# Minibinder mutants against a Maribacter Por secretion system C-terminal sorting domain-containing protein

Target sequence: MKNVLLYFIFITTIHVGFSQSNKHEISVDIKNTIKIKVFPNPATNVINVLGLNNSPNASIIITDIYGTQVISHQWVINHNALNIPINKLEKGIYLITIQTEHQNIHRKFFKE

Starting minibinder, 64 residues: SVNGILIFVYEEDGELVIRYRAVNMTMDELVEIMKKAPPDTKVFFVESEEDLNEIIDFYKEKYQ

The two are predicted to dock like this:
């Protein structure tokens, strides 16, 4: 049985500790407007989606230009993000659809 | 197999921790790591420093 940590050659650690410095409610509201980011584009092996609300059960569907579902999964969204392996997809244009209780997100990407 | 950067994001003692390192792995190995990761840990694999920095910057902005 292989250890999940098998490929740890060296470790760089960044600690992200924050002092809360937002003093203005208007400023906080503007900074809390989360943009959905989908990258890389073009993508080769993985697609990352940032800015999602957390959800215990998200429906993730990737379709090709003909409407064929090439990936269909239910995943937990934690830390406001998804990382989706796409290495088995053929080169082309795809639509990713992410549905939760709180969000319905549609984004295009190009698979290299 | 693919050269890239494996990234772990998790919370420890009320702080968000981002750990990353260079790796060479297959996508099947990545899927296994994602399946075996603790539930409160997000695993990313990116193929560039630009994508790594995008992830770091996202969490820095969110956790201000």
């Amino acid at each position: 049985m292989k250890n999940v940590l098998l490929y740890f050659i060296f470790i760089t650690t960044i600690h992200v500790g924050f002092s809360q410095s937002n003093k203005h409610e208007i400023s906080v509201d503007i900074k809390n407007t989360i943009k959905i980011k989908v990258f890389p584009n073009p993508a080769t092996n993985v697609i990352n989606v940032l800015g999602l609300n957390n959800s215990p059960n998200a429906s993730i569907i990737i379709t090709d230009i003909y409407g064929t579902q090439v990936i269909s999964h239910q995943w937990v969204i934690n830390h406001n993000a998804l990382n989706i392996p796409i290495n088995k997809l053929e080169k082309g244009i795809y639509l990713i659809t992410i549905q939760t209780e709180h969000q319905n997100i549609h984004r295009k990407f190009f698979k290299e | 197999s693919v050269n890239g950067i494996l990234i772990f994001v998790y919370e420890e003692d009320g702080e968000l921790v981002i750990r990353y390192r260079a790796v060479n792995m297959t996508m099947d190995e990545l899927v296994e790591i994602m399946k075996k990761a603790p539930p409160d840990t997000k695993v990313f694999f990116v193929e560039s420093e630009e994508d790594l920095n995008e992830i770091i910057d996202f969490y820095k902005e969110k956790y201000q």

The site consists largely of target strands and their adjoining loops. The binder's helix 2 lies against target Lys37, Phe39, Leu50 and Asn80, and its strand 3 meets target Val46, Ala81 and Asn83. Helix 1 reaches target Pro85, while strand 2 sits beside target Ile11 and Ile14.

Nothing here is measured; all structures and effects are predicted. Each mutant is made from, and compared with, the parent, meaning the best design so far. Residues belong to the binder unless marked as the target's.

## The helices and the loop after strand 3

Glu54→Ile leaves predicted binding essentially unchanged. In helix 2, the glutamate forms a salt bridge with target Lys37 and rests against target Phe39; isoleucine keeps only the ring contact. The binder shifts, bringing Phe44 against target Asn48 and giving the Phe45 backbone a hydrogen bond to it, which may offset the lost bridge. Glu54 stays.

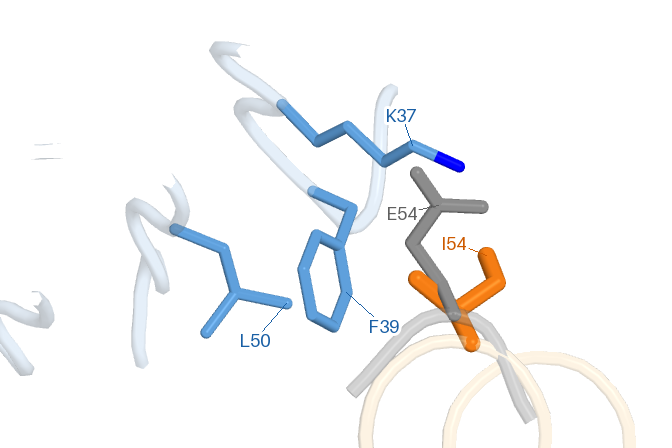
Glu54→Ile beside target Lys37, Phe39 and Leu50, with the old side chain gray, the new one orange and target residues blue. Each close-up shows one of several predicted models, with close polar atoms joined by dashes; the description keeps to bonds found in a majority of the models.

Met34→Leu, in helix 1, is predicted to weaken binding greatly. Methionine grazes target Asn83 and Pro85, whereas leucine presses against that asparagine and the pose moves. The branched side chain may be harder to accommodate than flexible methionine.

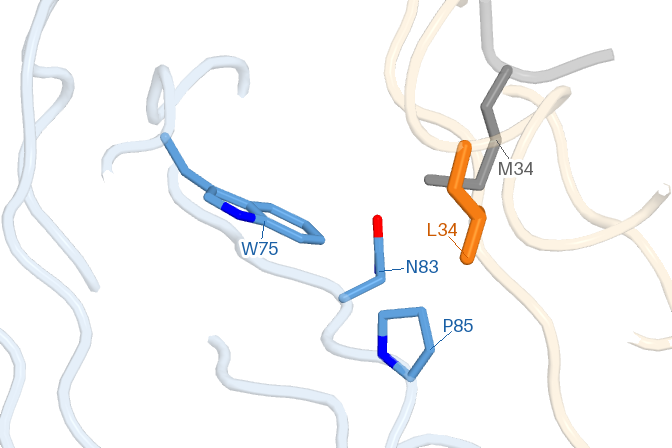
Met34→Leu with target Trp75, Asn83 and Pro85.

With Glu47→Asn, predicted affinity is lower. This loop glutamate lies against target Asn45 and hydrogen-bonds to it. The shorter asparagine apparently cannot do the same and only brushes target Pro40. In the shifted pose, Phe44 and Phe45 again engage target Asn48, without making up the difference.

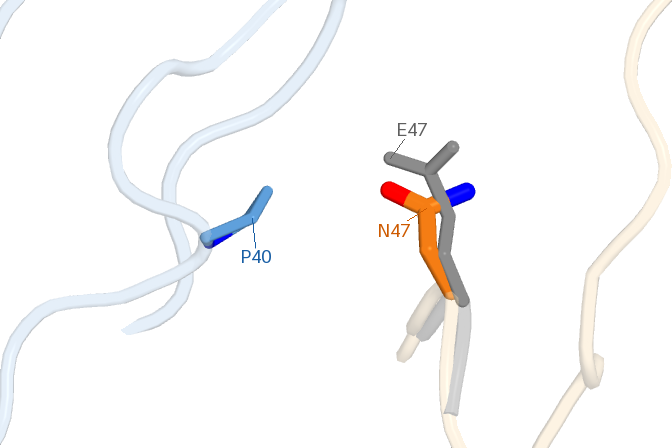
Glu47→Asn near target Pro40, with the parent overlaid on the mutant's pose.

Phe58→Leu is expected to reduce affinity sharply. From helix 2, the ring covers target Leu50, Gly51 and Asn80. The mutant cannot be placed reliably, so its contacts are unknown, but a smaller aliphatic group probably fills this patch poorly.

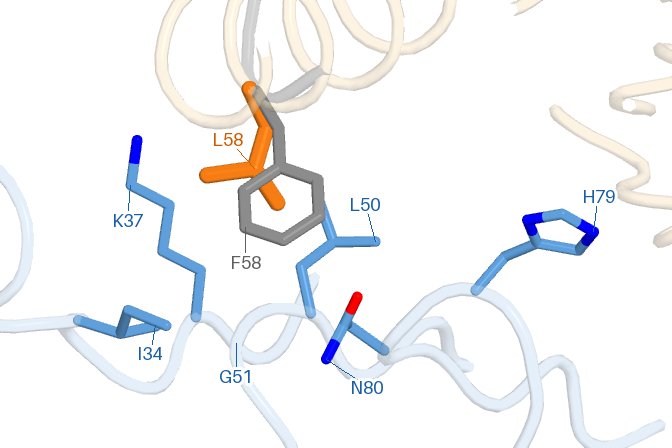
Phe58→Leu overlaid on the parent's pose, among target Ile34, Leu50, Gly51 and Asn80.

Predicted binding is reduced by Asp51→Gly. The helix 2 aspartate leans on target Phe39, which glycine scarcely reaches. The pose shifts and Met34 meets target Val46. Both the lost contact and glycine's poor helix propensity could contribute.

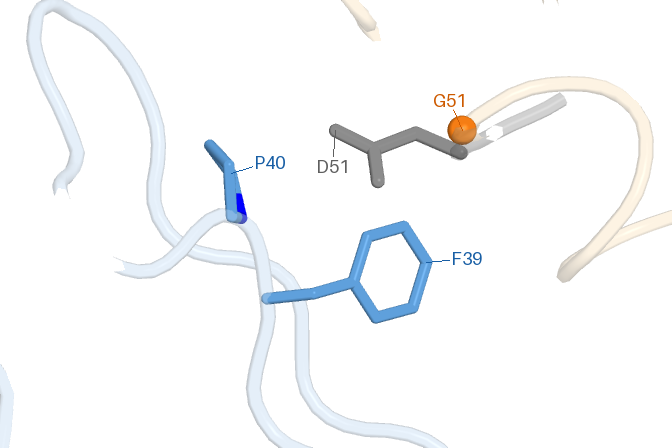
Asp51→Gly with target Phe39 and Pro40.

Asp51→Ile also lowers predicted affinity. Isoleucine contacts target Pro40 as well as Phe39, and the repositioned binder sets Lys60 against target Val16. Since both removing the side chain and making it hydrophobic are costly, aspartate's polarity or shape seems to matter more than bulk.

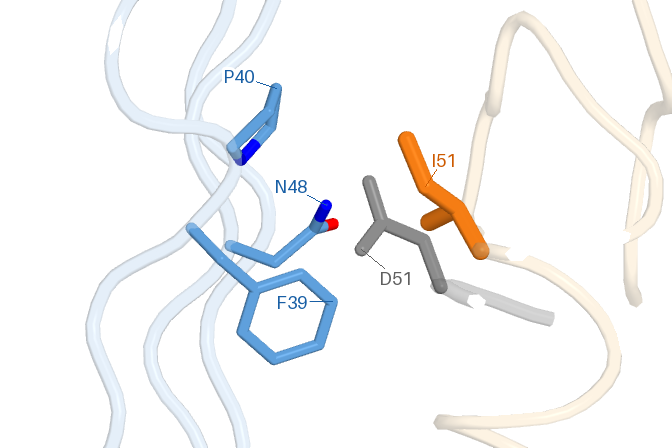
Asp51→Ile with target Phe39, Pro40 and Asn48.

Glu54→Leu gives about the same predicted affinity as the parent and is not kept. Leucine gives up the salt bridge but lies against both target Lys37 and Phe39. As the pose shifts, Met34 reaches target Val46, and Phe44 and Phe45 engage target Asn48. As with isoleucine, the charge appears replaceable.

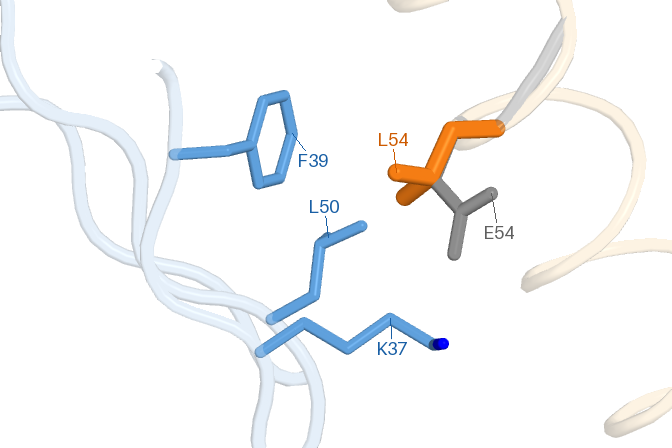
Glu54→Leu near target Lys37, Phe39 and Leu50, with the parent overlaid on the mutant's pose.

## The binder's strands

Glu15→Ile, in strand 2, is predicted to weaken binding. Neither side chain has a lasting contact with the target. The binder moves, adding contacts from Val2, Met34 and Phe44 to target Asn45, Val46 and Asn48, respectively. These changes do not explain the loss.

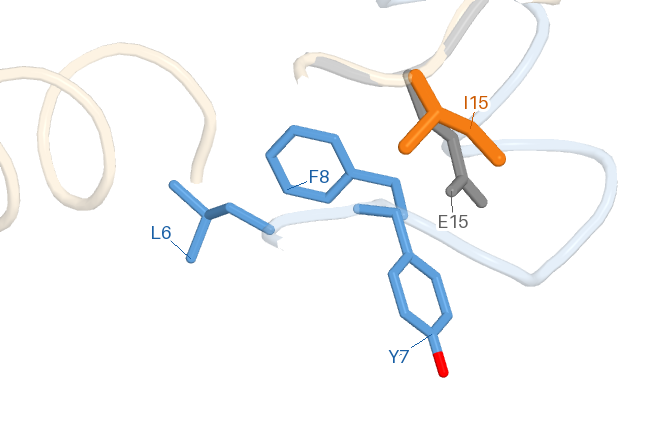
Glu15→Ile near target Leu6, Tyr7 and Phe8, with the parent overlaid on the mutant's pose.

For Val46→Phe, predicted affinity is much lower. The strand 3 valine only skims target Asn48, and the mutant has no dependable modelled pose. The large ring may crowd the interface or the binder's own fold.

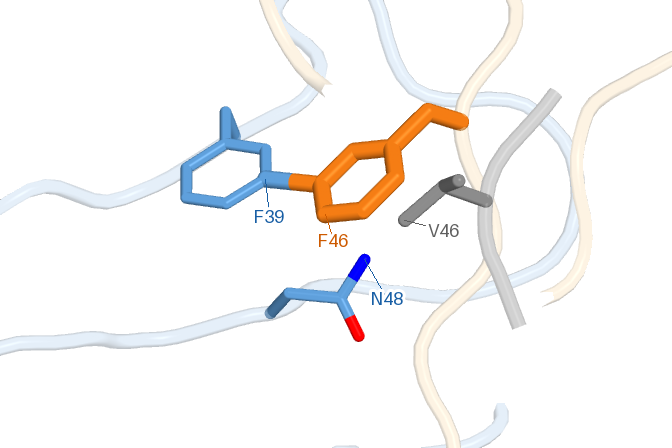
Val46→Phe with target Phe39 and Asn48.

Phe8→Ser, in strand 1, is predicted to strengthen binding. Neither residue touches the target consistently, so direct contacts offer no explanation. The pose does shift, suggesting an indirect effect of exchanging a bulky ring for a small polar group. This mutant becomes the parent.

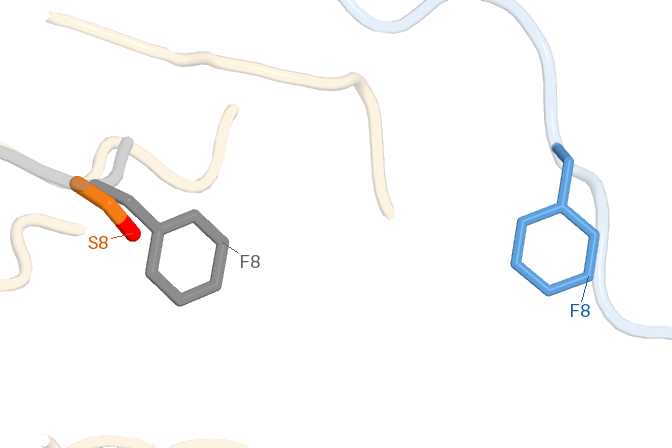
The binder's Phe8→Ser mutation, shown with the target's own Phe8.

Leu16→Phe reduces predicted binding. In the new parent, Leu16 in strand 2 shares a backbone hydrogen bond with target Val16. Phenylalanine loses that bond and lies against target His79 instead, which suggests that the ring contact is a poor trade for strand pairing.

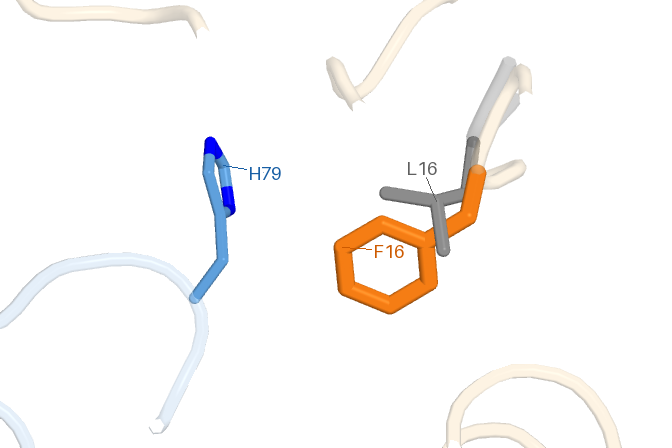
Leu16→Phe near target His79, with the parent overlaid on the mutant's pose.

A large drop in predicted affinity follows Arg21→Phe. This strand 2 arginine lightly touches target Phe10 and Ile11; phenylalanine does likewise and also grazes target Phe8. Elsewhere, Phe45 loses its contact with target Val46. The ring seems to gain little from its hydrophobic neighbors while unsettling strand 3.

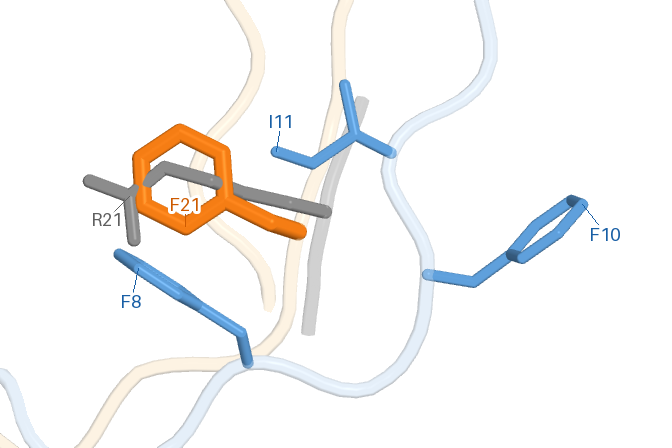
Arg21→Phe with target Phe8, Phe10 and Ile11.

## The helices at target Asn80 and Asn83

Lys62→Leu is expected to enhance affinity. Near the end of helix 2, lysine touches target Asn80 and hydrogen-bonds to it. Leucine loses the bond but keeps the contact and adds target Ile30, while Glu61 settles against target Ile34. The added nonpolar contact plausibly outweighs the hydrogen bond. Leu62 is carried forward with Ser8.

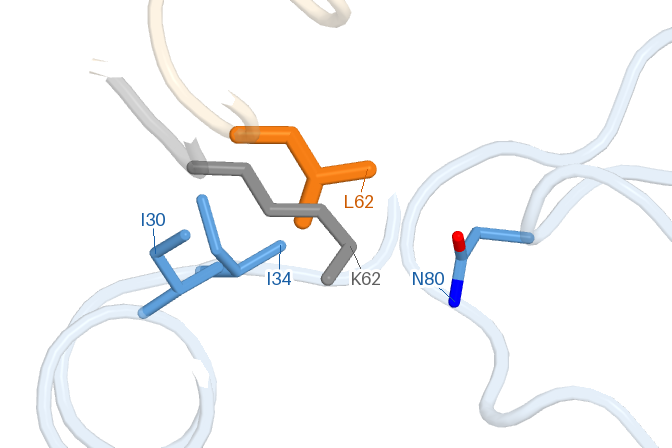
Lys62→Leu with target Ile30, Ile34 and Asn80.

Predicted binding is improved by Met34→Gln. In this parent, methionine rests against target Asn83 and Pro85. Glutamine instead hydrogen-bonds to both the backbone and side chain of target Asn83. Further bonds link the Thr41 backbone to target Asn78, and Glu47 to the backbone of target Asn45. Unlike leucine, glutamine keeps methionine's reach and adds an amide, which likely suits this polar spot. Gln34 joins the parent.

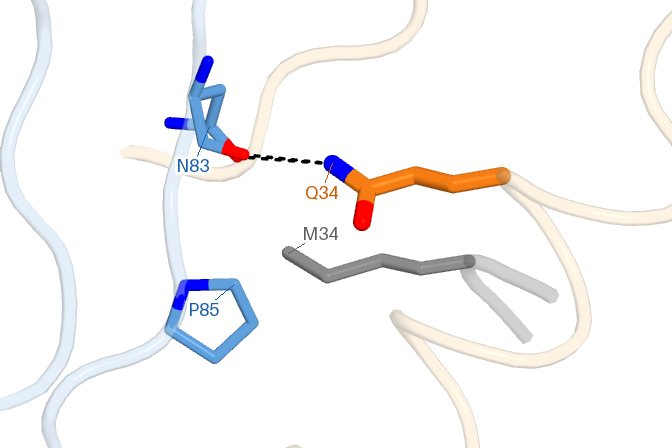
Met34→Gln with target Asn83 and Pro85.

## Strand 2 and the end of helix 2

Glu15→Asn has little effect on predicted affinity and is not adopted. Glu15 now touches target Gly17, whereas asparagine finds no regular partner. The pose shifts, parting Tyr20, Ile56 and Leu62 from their packing partners, target Thr12, Ile14 and Ile30. The contacts do not show why this costs so little.

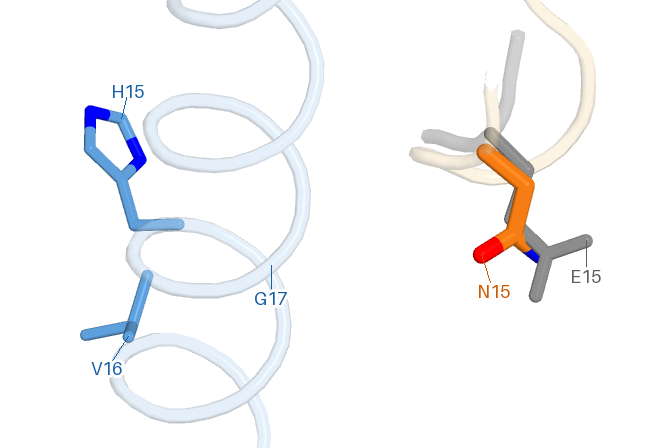
Glu15→Asn with target His15, Val16 and Gly17.

With Leu62→Ile, predicted binding is effectively unchanged. Both isomers sit against target Ile30 and Asn80, so this patch seems indifferent to where the side chain branches. The parent keeps leucine.

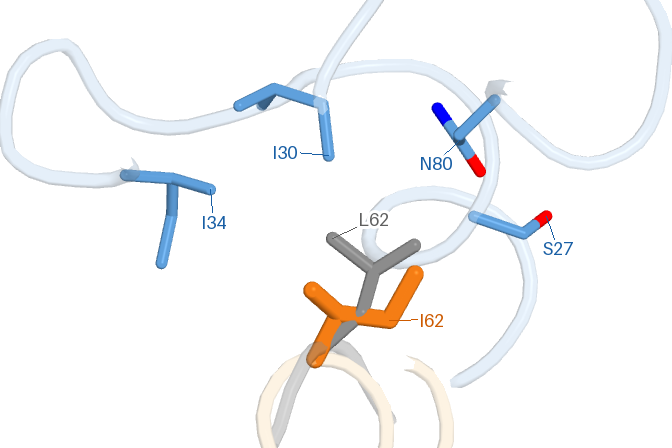
Leu62→Ile with target Ser27, Ile30, Ile34 and Asn80.

Tyr20→His leaves predicted affinity about level. Tyrosine pairs its backbone with target Thr12 and contacts target Ile14; histidine pairs with target Asn22 and hydrogen-bonds to target His24. Glu11 and Gly14 pick up target Val28, and Glu15 bonds to the backbone of target Ser27, while Ile56 and Leu62 lose target Ile14 and Ile30. Strand 2 thus takes a different stretch of the target, suggesting that its pairing is not firmly defined. Tyr20 stays.

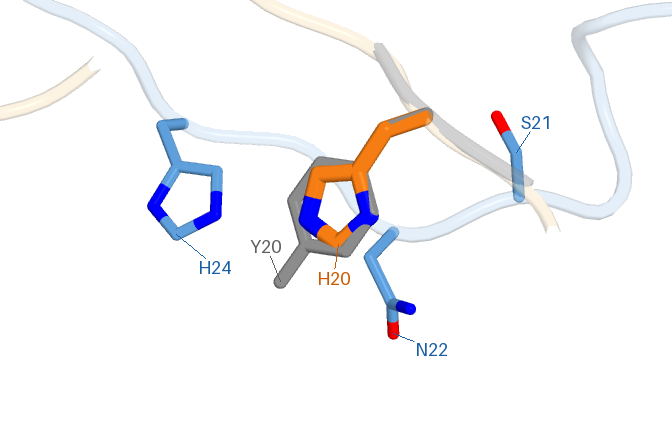
Tyr20→His near target Ser21, Asn22 and His24, with the parent overlaid on the mutant's pose.

Tyr63→Val is predicted to bind about as well as the parent and is not kept. The helix 2 tyrosine lies against target Phe18, while valine just reaches target Ile14. Tyr20 and Ile56 also lose their packing against target Thr12 and Ile14, so these contacts appear to contribute little.

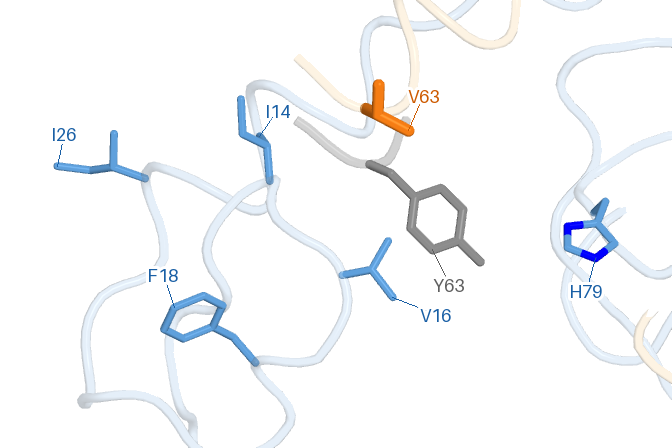
Tyr63→Val with target Ile14, Val16, Phe18, Ile26 and His79.

## The whole interface

The best design combines Phe8→Ser, Met34→Gln and Lys62→Leu, and its predicted affinity is much higher than that of the starting minibinder.

Final sequence: SVNGILISVYEEDGELVIRYRAVNMTMDELVEIQKKAPPDTKVFFVESEEDLNEIIDFYKELYQ

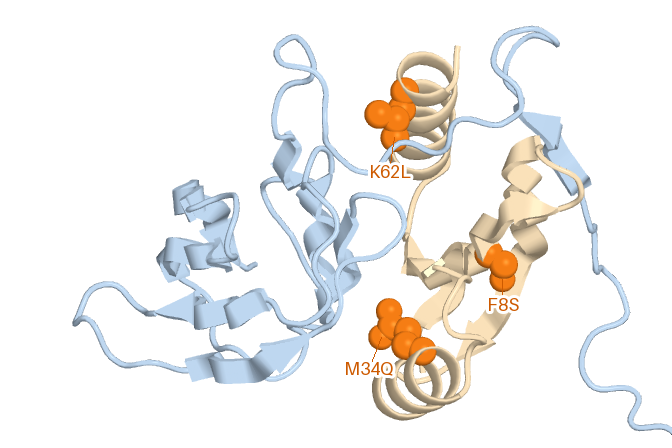
The final complex, with the target pale blue, the binder pale orange and the side chains that differ from the start as orange spheres.

The predictions favor a hydrophobic center, with an aromatic ring at binder position 58 joining Phe44 and Ile55 around target Leu50. Nearby they favor polar side chains: Gln34 bonding to target Asn83, Glu47 bonding to target Asn45, and Asp51 beside target Phe39. Position 62 does well with leucine or isoleucine facing target Ile30, and position 8 with serine rather than phenylalanine. Positions 20, 54 and 63 tolerate the replacements tried.

The predictions argue against phenylalanine at strand positions 16, 21 and 46, leucine at 34 or 58, asparagine at 47, glycine or isoleucine at 51, and isoleucine at 15. Added hydrophobicity improves predicted binding only at the end of helix 2, where it meets the target's isoleucines.